Biochemist: What is the target, and where does the binder sit?

Structural biologist: It is a copper chaperone from Microbacterium sp., and the site spans a helix and the strand beside it. The structures and outcomes we discuss are all computed, and none rests on a binding measurement.

Biochemist: The target sequence is: MTVQTYTVEGMTCGHCAAAVSREVGAIPGVVEARVDVSAKTLEIDTTTAVGDDRVGAAVAEAGYTLVGRA

The starting binder, a nanobody, is: QVQLQESGGGLVQAGGSLRLSCAKSGRNLSVLEMGWFRQAPGKEREFVAAIEGSSGSTNYADSVKGRFTILRDKGMNTAYLQMNSLEPEDTAVYYCAADLEDPSKGIFIFFWGQGTQVTVSS

Numbering each chain sequentially, how do they meet?

Structural biologist: Mostly through the binder's CDR3. Its G106, F108 and F110, along with framework W112, make backbone hydrogen bonds to target V37, V35, A33 and V31, respectively. Binder side chains lie against the target's helix, around A18 and R22, and its strand residues E32 and R34.

Biochemist: Binder F110 rests against target S21, R22 and G25. What does F110->W do?

Structural biologist: The predicted effect is neutral, so the start remains the working design. Tryptophan keeps those contacts, and binder I107 now touches target D36. There seems to be room for a larger ring.

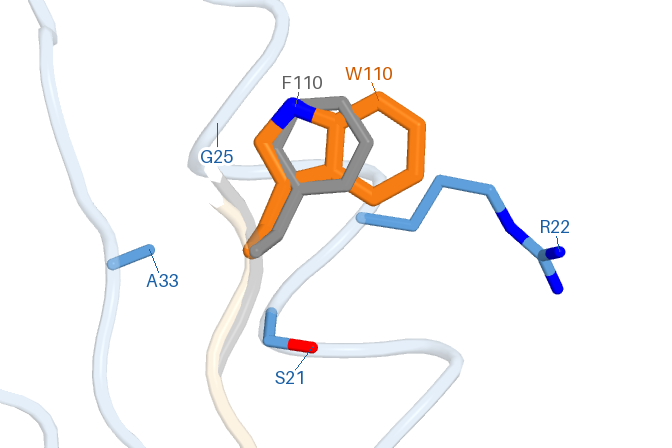
F110->W beside target S21, R22, G25 and A33, with the old side chain gray, the new one orange and target residues blue. The close-ups each come from a single predicted structure, whose polar contacts are dashed; the text follows the consensus of the predictions, so the two can differ.

Biochemist: Binder I109 lies against target E32 and R34. And I109->V?

Structural biologist: It ranks about the same and is not kept. Valine reaches both residues, so the extra carbon probably adds little.

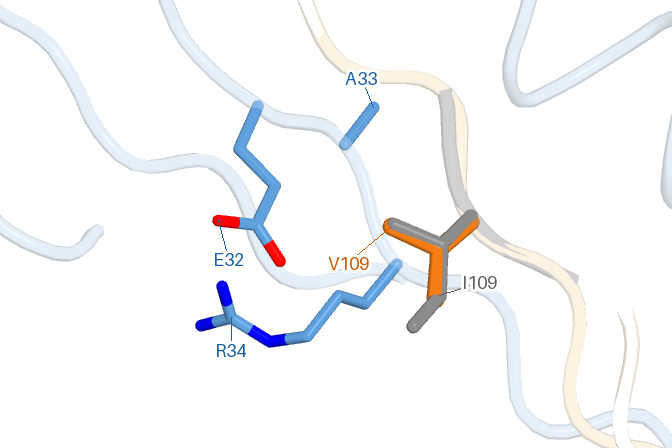
I109->V with target E32, A33 and R34.

Biochemist: What about L32->F, F108->Y and I109->F together? Binder L32 grazes target A18, F108 covers G14, A17, A18 and V37, and I109 meets E32 and R34.

Structural biologist: That design is predicted to bind worse and is dropped. Its placement on the target is uncertain. All three side chains grow, so crowding is possible, but no single edit can be blamed.

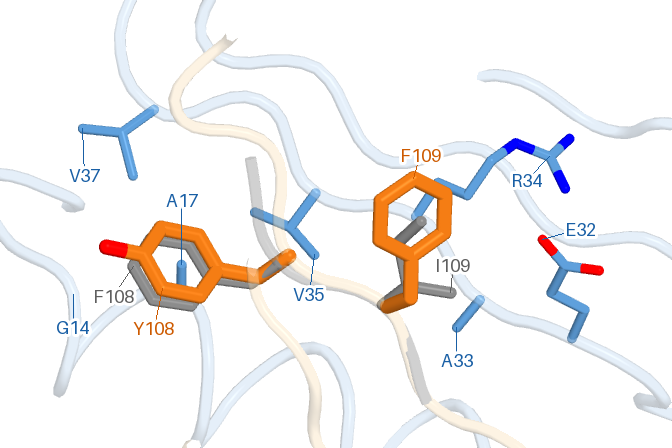
F108->Y and I109->F near target G14, A17, E32, R34 and V37.

Biochemist: Binder D99 forms a salt bridge with target R22. What happens with D99->S?

Structural biologist: The modelled interaction gets stronger, and this becomes the working design. Serine only brushes R22, so the contacts don't explain the gain. Perhaps the salt bridge does not repay the cost of stripping water from aspartate.

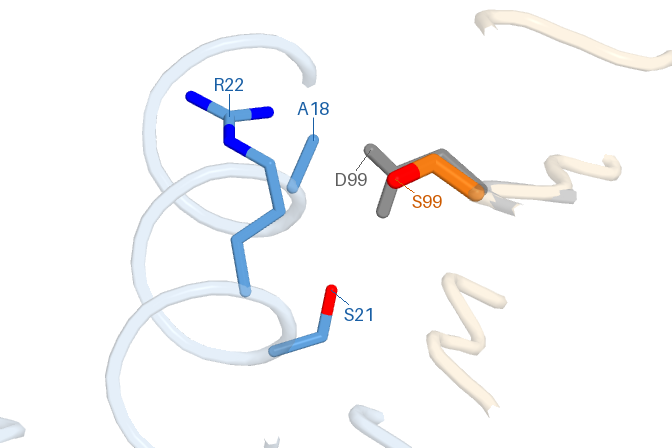
D99->S with target A18, S21 and R22.

Biochemist: How about F110->P, where the ring meets target S21, R22 and G25 and the backbone bonds to A33?

Structural biologist: It ranks far worse, with no reliable binding position, and is discarded. Proline lacks an amide hydrogen and constrains the backbone, which probably disrupts pairing with the target strand.

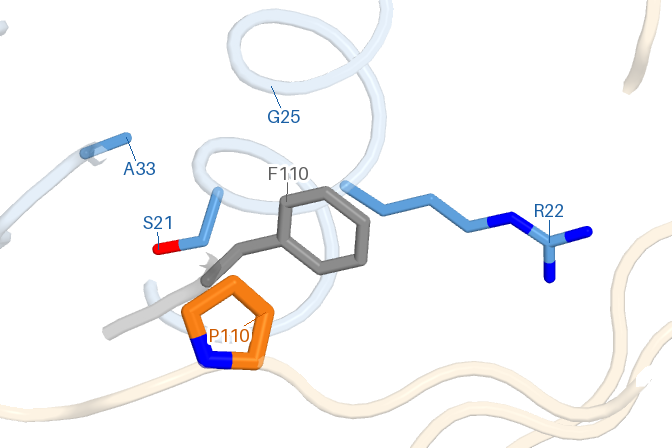
F110->P near target S21, R22, G25 and A33.

Biochemist: Take S99->D, I107->E and I109->W. Binder S99 and I107 lightly touch target R22 and V35, respectively, and I109 lies on E32 and R34.

Structural biologist: The predicted effect is strongly negative, so we keep the working design. No dependable complex emerges. Restoring aspartate reverses a favorable edit, but the other new charge or the bulky ring could also contribute.

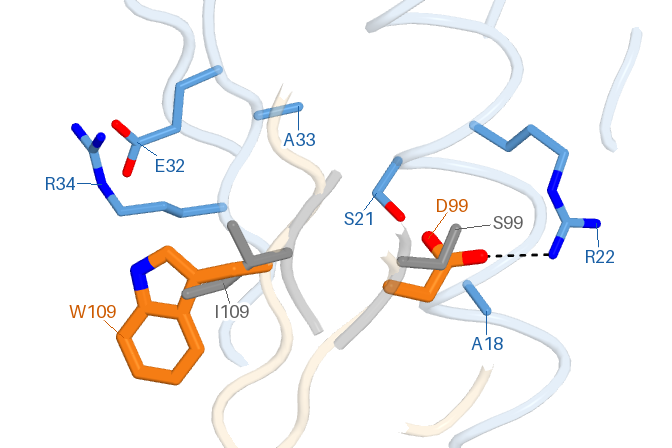
I109->W and S99->D near target A18, R22, E32 and R34.

Biochemist: Binder F111 sits against target E32. What comes of F111->T?

Structural biologist: This design is predicted to bind far better and is carried forward. Threonine still contacts E32 and adds a hydrogen bond to it. A hydroxyl likely suits that carboxylate better than a nonpolar ring does.

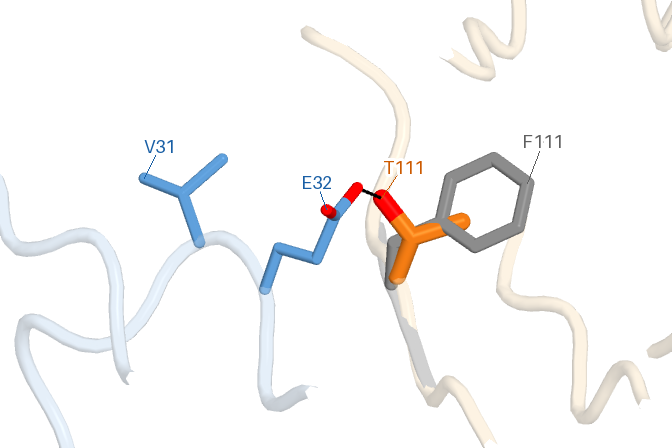
F111->T with target V31 and E32.

Biochemist: And F110->R, replacing the ring on target S21, R22 and G25?

Structural biologist: The modelled interaction is essentially unchanged, and phenylalanine stays. Arginine loses G25 but keeps S21, R22 and the backbone bond to A33. Its long side chain apparently substitutes for the ring, even beside another arginine.

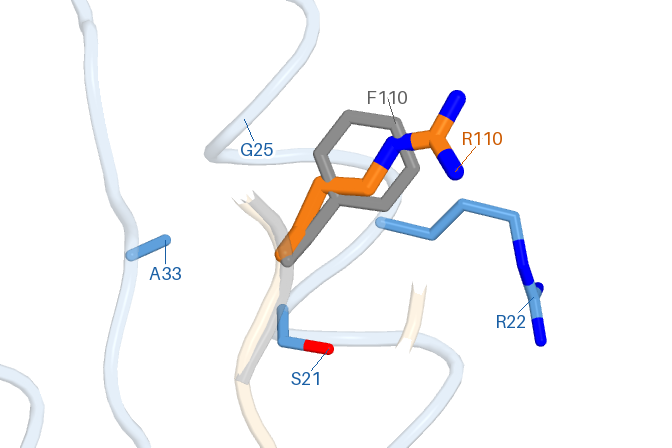
F110->R with target S21, R22, G25 and A33.

Biochemist: Consider E101->V, F108->A and F110->W. Binder E101 has no lasting contact, F108 covers target G14, A17, A18 and V37, and F110 covers S21, R22 and G25.

Structural biologist: Together they rank better, and all three enter the working design. V101 grazes target A18, and W110 keeps the old ring's contacts. A108 gives up G14 and V37 but retains A17, A18 and its backbone bond to V35. Tryptophan alone was neutral earlier, so shedding bulk or charge may be what helps, though the edits are not separated here.

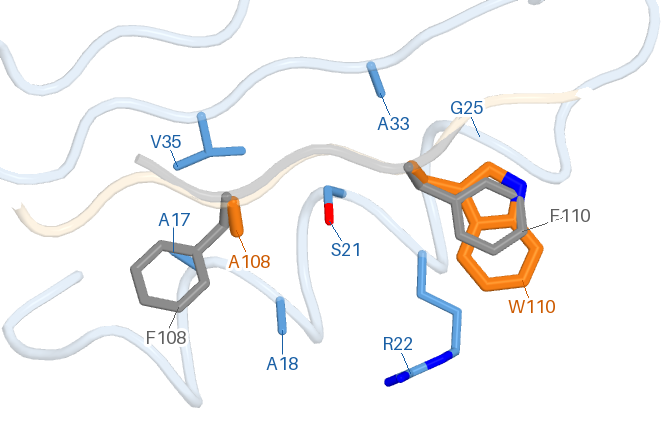
F108->A and F110->W with target A17, A18, S21, R22, G25 and V35.

Biochemist: What of G106->S, I109->H and T111->A? Binder G106 bonds to the backbone of target V37, I109 touches E32 and R34, and T111 hydrogen-bonds to E32.

Structural biologist: The modelled interaction gets weaker, so they are dropped. S106 keeps its backbone bond and leans on V37, while H109 hydrogen-bonds to E32 and still meets R34. A111 touches E32 without a hydrogen bond. Losing that hydroxyl is a plausible cause, though not an isolated one.

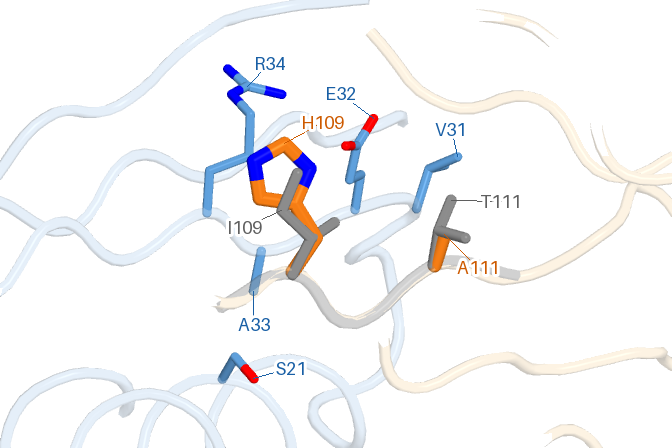
I109->H and T111->A with target V31, E32, A33 and R34.

Biochemist: Binder S99 now just brushes target A18 and R22. What does S99->Y give?

Structural biologist: A design predicted to bind far worse, so serine stays. Tyrosine presses against both residues and hydrogen-bonds to the backbone of A18, but binder A108 loses its contact with A18. The ring may wedge the loop away from the helix.

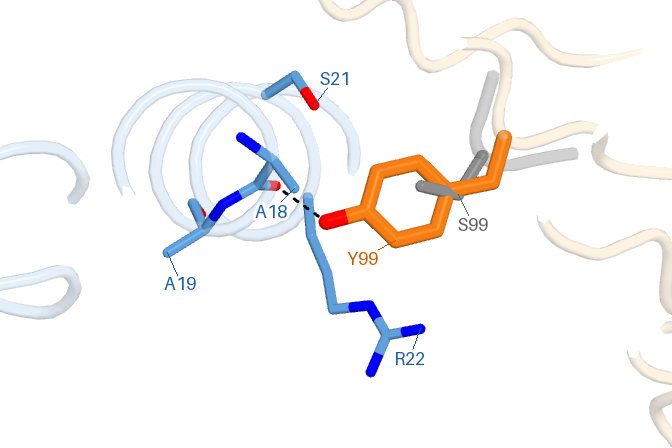
S99->Y with target A18, A19, S21 and R22.

Biochemist: Binder G106 holds target V37 through its backbone. What about G106->V?

Structural biologist: The predicted effect is negligible, and the edit is not adopted. That bond survives, and binder K105 gains a backbone bond to target G14. Glycine's flexibility seems unnecessary here.

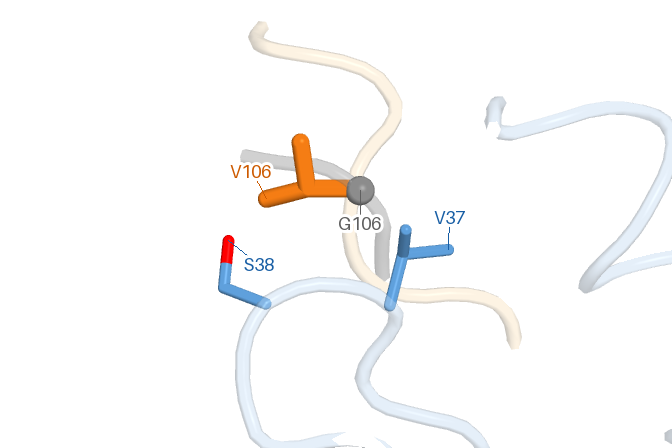
G106->V with target V37 and S38.

Biochemist: And G106->Y, at that same backbone link to target V37?

Structural biologist: It ranks level with the working design, which stands. Tyrosine preserves the bond and also rests on V37, suggesting that the backbone matters more than the side chain.

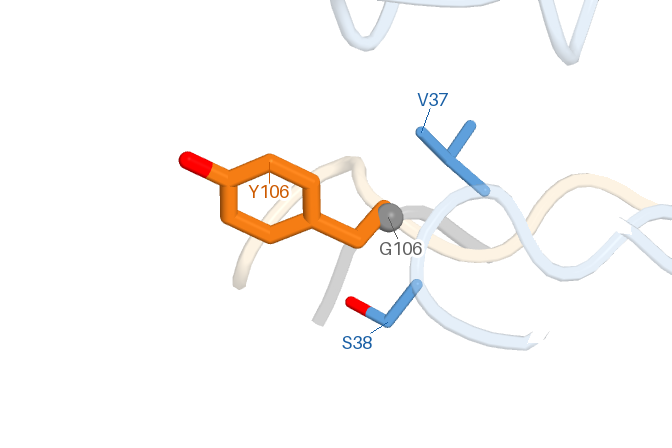
G106->Y with target V37 and S38.

Biochemist: Back at binder I109, against target E32 and R34, how does I109->L fare?

Structural biologist: It is predicted to bind about as well, and isoleucine stays. Leucine keeps both contacts, while binder Q1 reaches target R34 and the backbone of binder V2 hydrogen-bonds to E32. These aliphatic side chains seem interchangeable here.

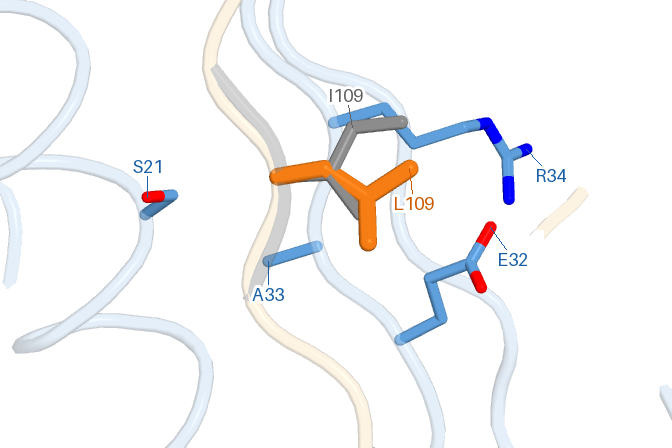
I109->L with target S21, E32, A33 and R34.

Biochemist: Suppose we combine S99->A, I107->Y and A108->M. Binder S99 grazes target A18 and R22, I107 grazes V35, and A108 sits on A17 and A18.

Structural biologist: The modelled interaction gets much weaker, and the set is rejected. The binder has no trustworthy placement, leaving no contacts to interpret. Added bulk at 107 or 108 is only a guess at the cause.

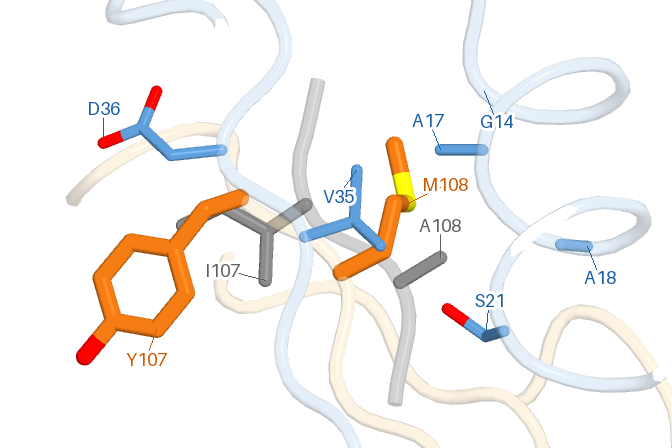
A108->M and I107->Y near target A17, A18, S21, V35 and D36.

Biochemist: What does G106->R do, where glycine bonds to the backbone of target V37?

Structural biologist: The ranking hardly moves, so glycine remains. The bond persists, and the arginine side chain finds no partner on the target, which probably explains the indifference.

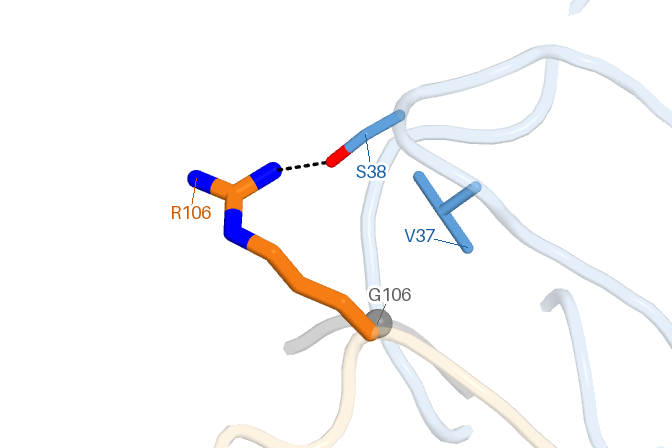
G106->R with target V37 and S38.

Biochemist: How about G106->L, A108->I and W110->H? Binder G106 bonds to target V37, A108 touches A17 and A18, and W110 covers S21, R22 and G25.

Structural biologist: The predicted effect is heavily negative, and none is kept. L106 loses the backbone bond and only skims target V35 through S38. I108 loses A18, and H110 loses G25. Since 106 accepts large residues and arginine at 110 loses G25 harmlessly, I suspect isoleucine displaces the loop, but this design cannot establish that.

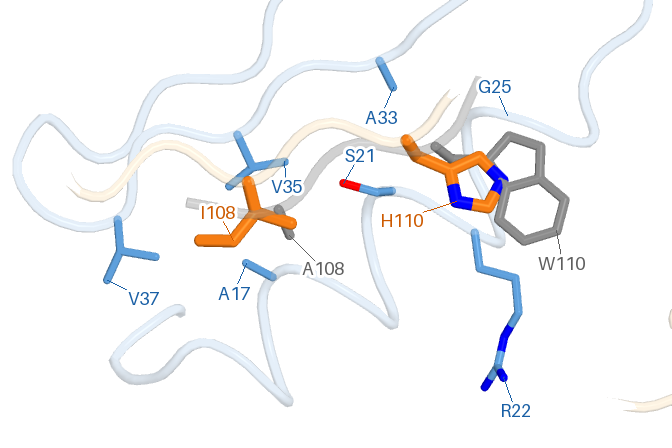
A108->I and W110->H with target A17, S21, R22, G25, V35 and V37.

Biochemist: And S99->L, G106->N and A108->S? Binder S99 brushes target A18 and R22, G106 bonds to V37, and A108 lies on A17 and A18.

Structural biologist: The modelled interaction holds steady, and the working design is unchanged. L99 rests on A18, and N106 adds hydrogen bonds to target D36 and S38. S108 keeps A17, loses A18 and hydrogen-bonds to S21. The new bonds may merely replace bonds to water, or the edits may offset one another.

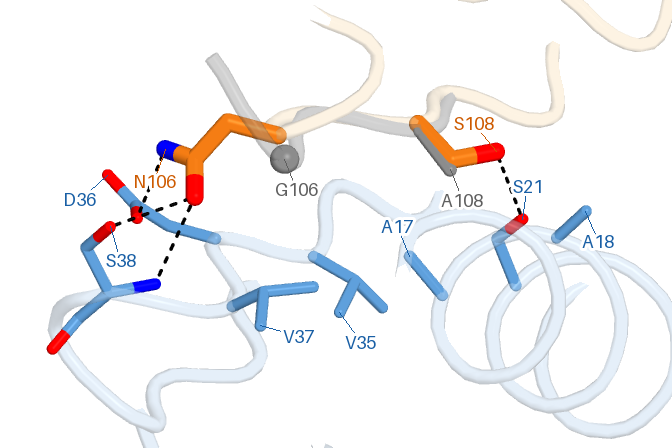
A108->S and G106->N with target A17, S21, D36, V37 and S38.

Biochemist: What about A108->L alone, where alanine meets target A17 and A18 and bonds to the backbone of V35?

Structural biologist: That design ranks far worse and is set aside. Leucine keeps the same contacts, so they don't explain the drop. Its branched shape may fit poorly against the helix. Size alone is an incomplete explanation, since the starting design accommodates phenylalanine there.

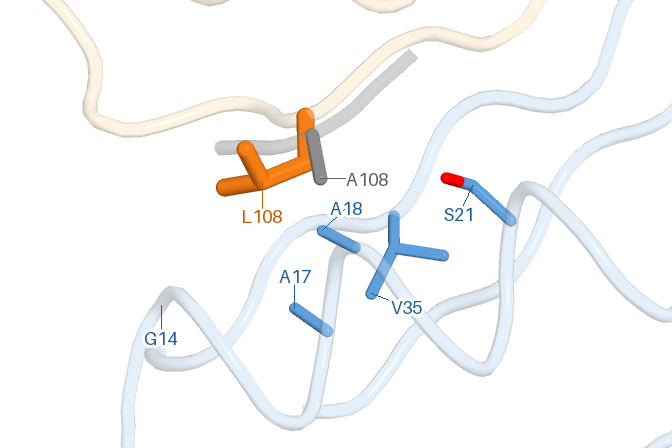
A108->L with target G14, A17, A18, S21 and V35.

Biochemist: Which design is best overall?

Structural biologist: The one carrying D99->S, E101->V, F108->A, F110->W and F111->T. It is predicted to bind far better than the start, with a confidently modelled interface in which binder E33, in CDR1, forms a salt bridge with target R22.

Its sequence is: QVQLQESGGGLVQAGGSLRLSCAKSGRNLSVLEMGWFRQAPGKEREFVAAIEGSSGSTNYADSVKGRFTILRDKGMNTAYLQMNSLEPEDTAVYYCAASLVDPSKGIAIWTWGQGTQVTVSS

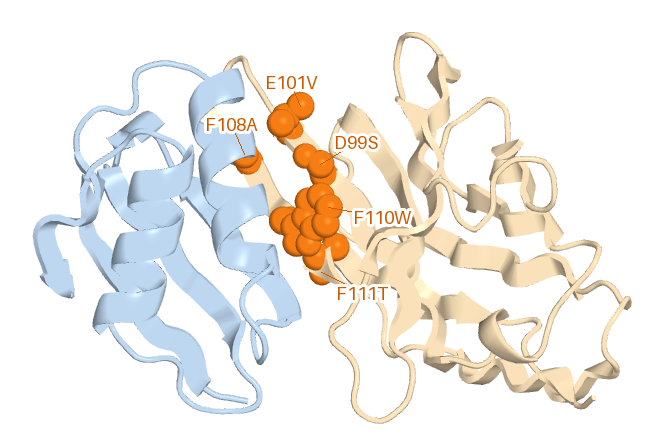
The whole final complex, with the target pale blue, the binder pale orange and the side chains that differ from the start as orange spheres.

Biochemist: So what does this target want from a binder?

Structural biologist: The predictions favor backbone pairing from binder 106, 108, 110 and 112 to target V37, V35, A33 and V31. They favor threonine at 111, hydrogen-bonding to target E32, and serine at 99, near R22. Position 108 does well with alanine, 109 with an aliphatic residue, and 110 with a long or large side chain over the helix, such as phenylalanine, tryptophan or arginine. Position 106 is permissive while its backbone bond survives.

They disfavor proline at 110, tyrosine or aspartate at 99 and leucine at 108. Other bulky replacements at 108, and aromatic ones at 109, look unfavorable too, though only in combination with other edits.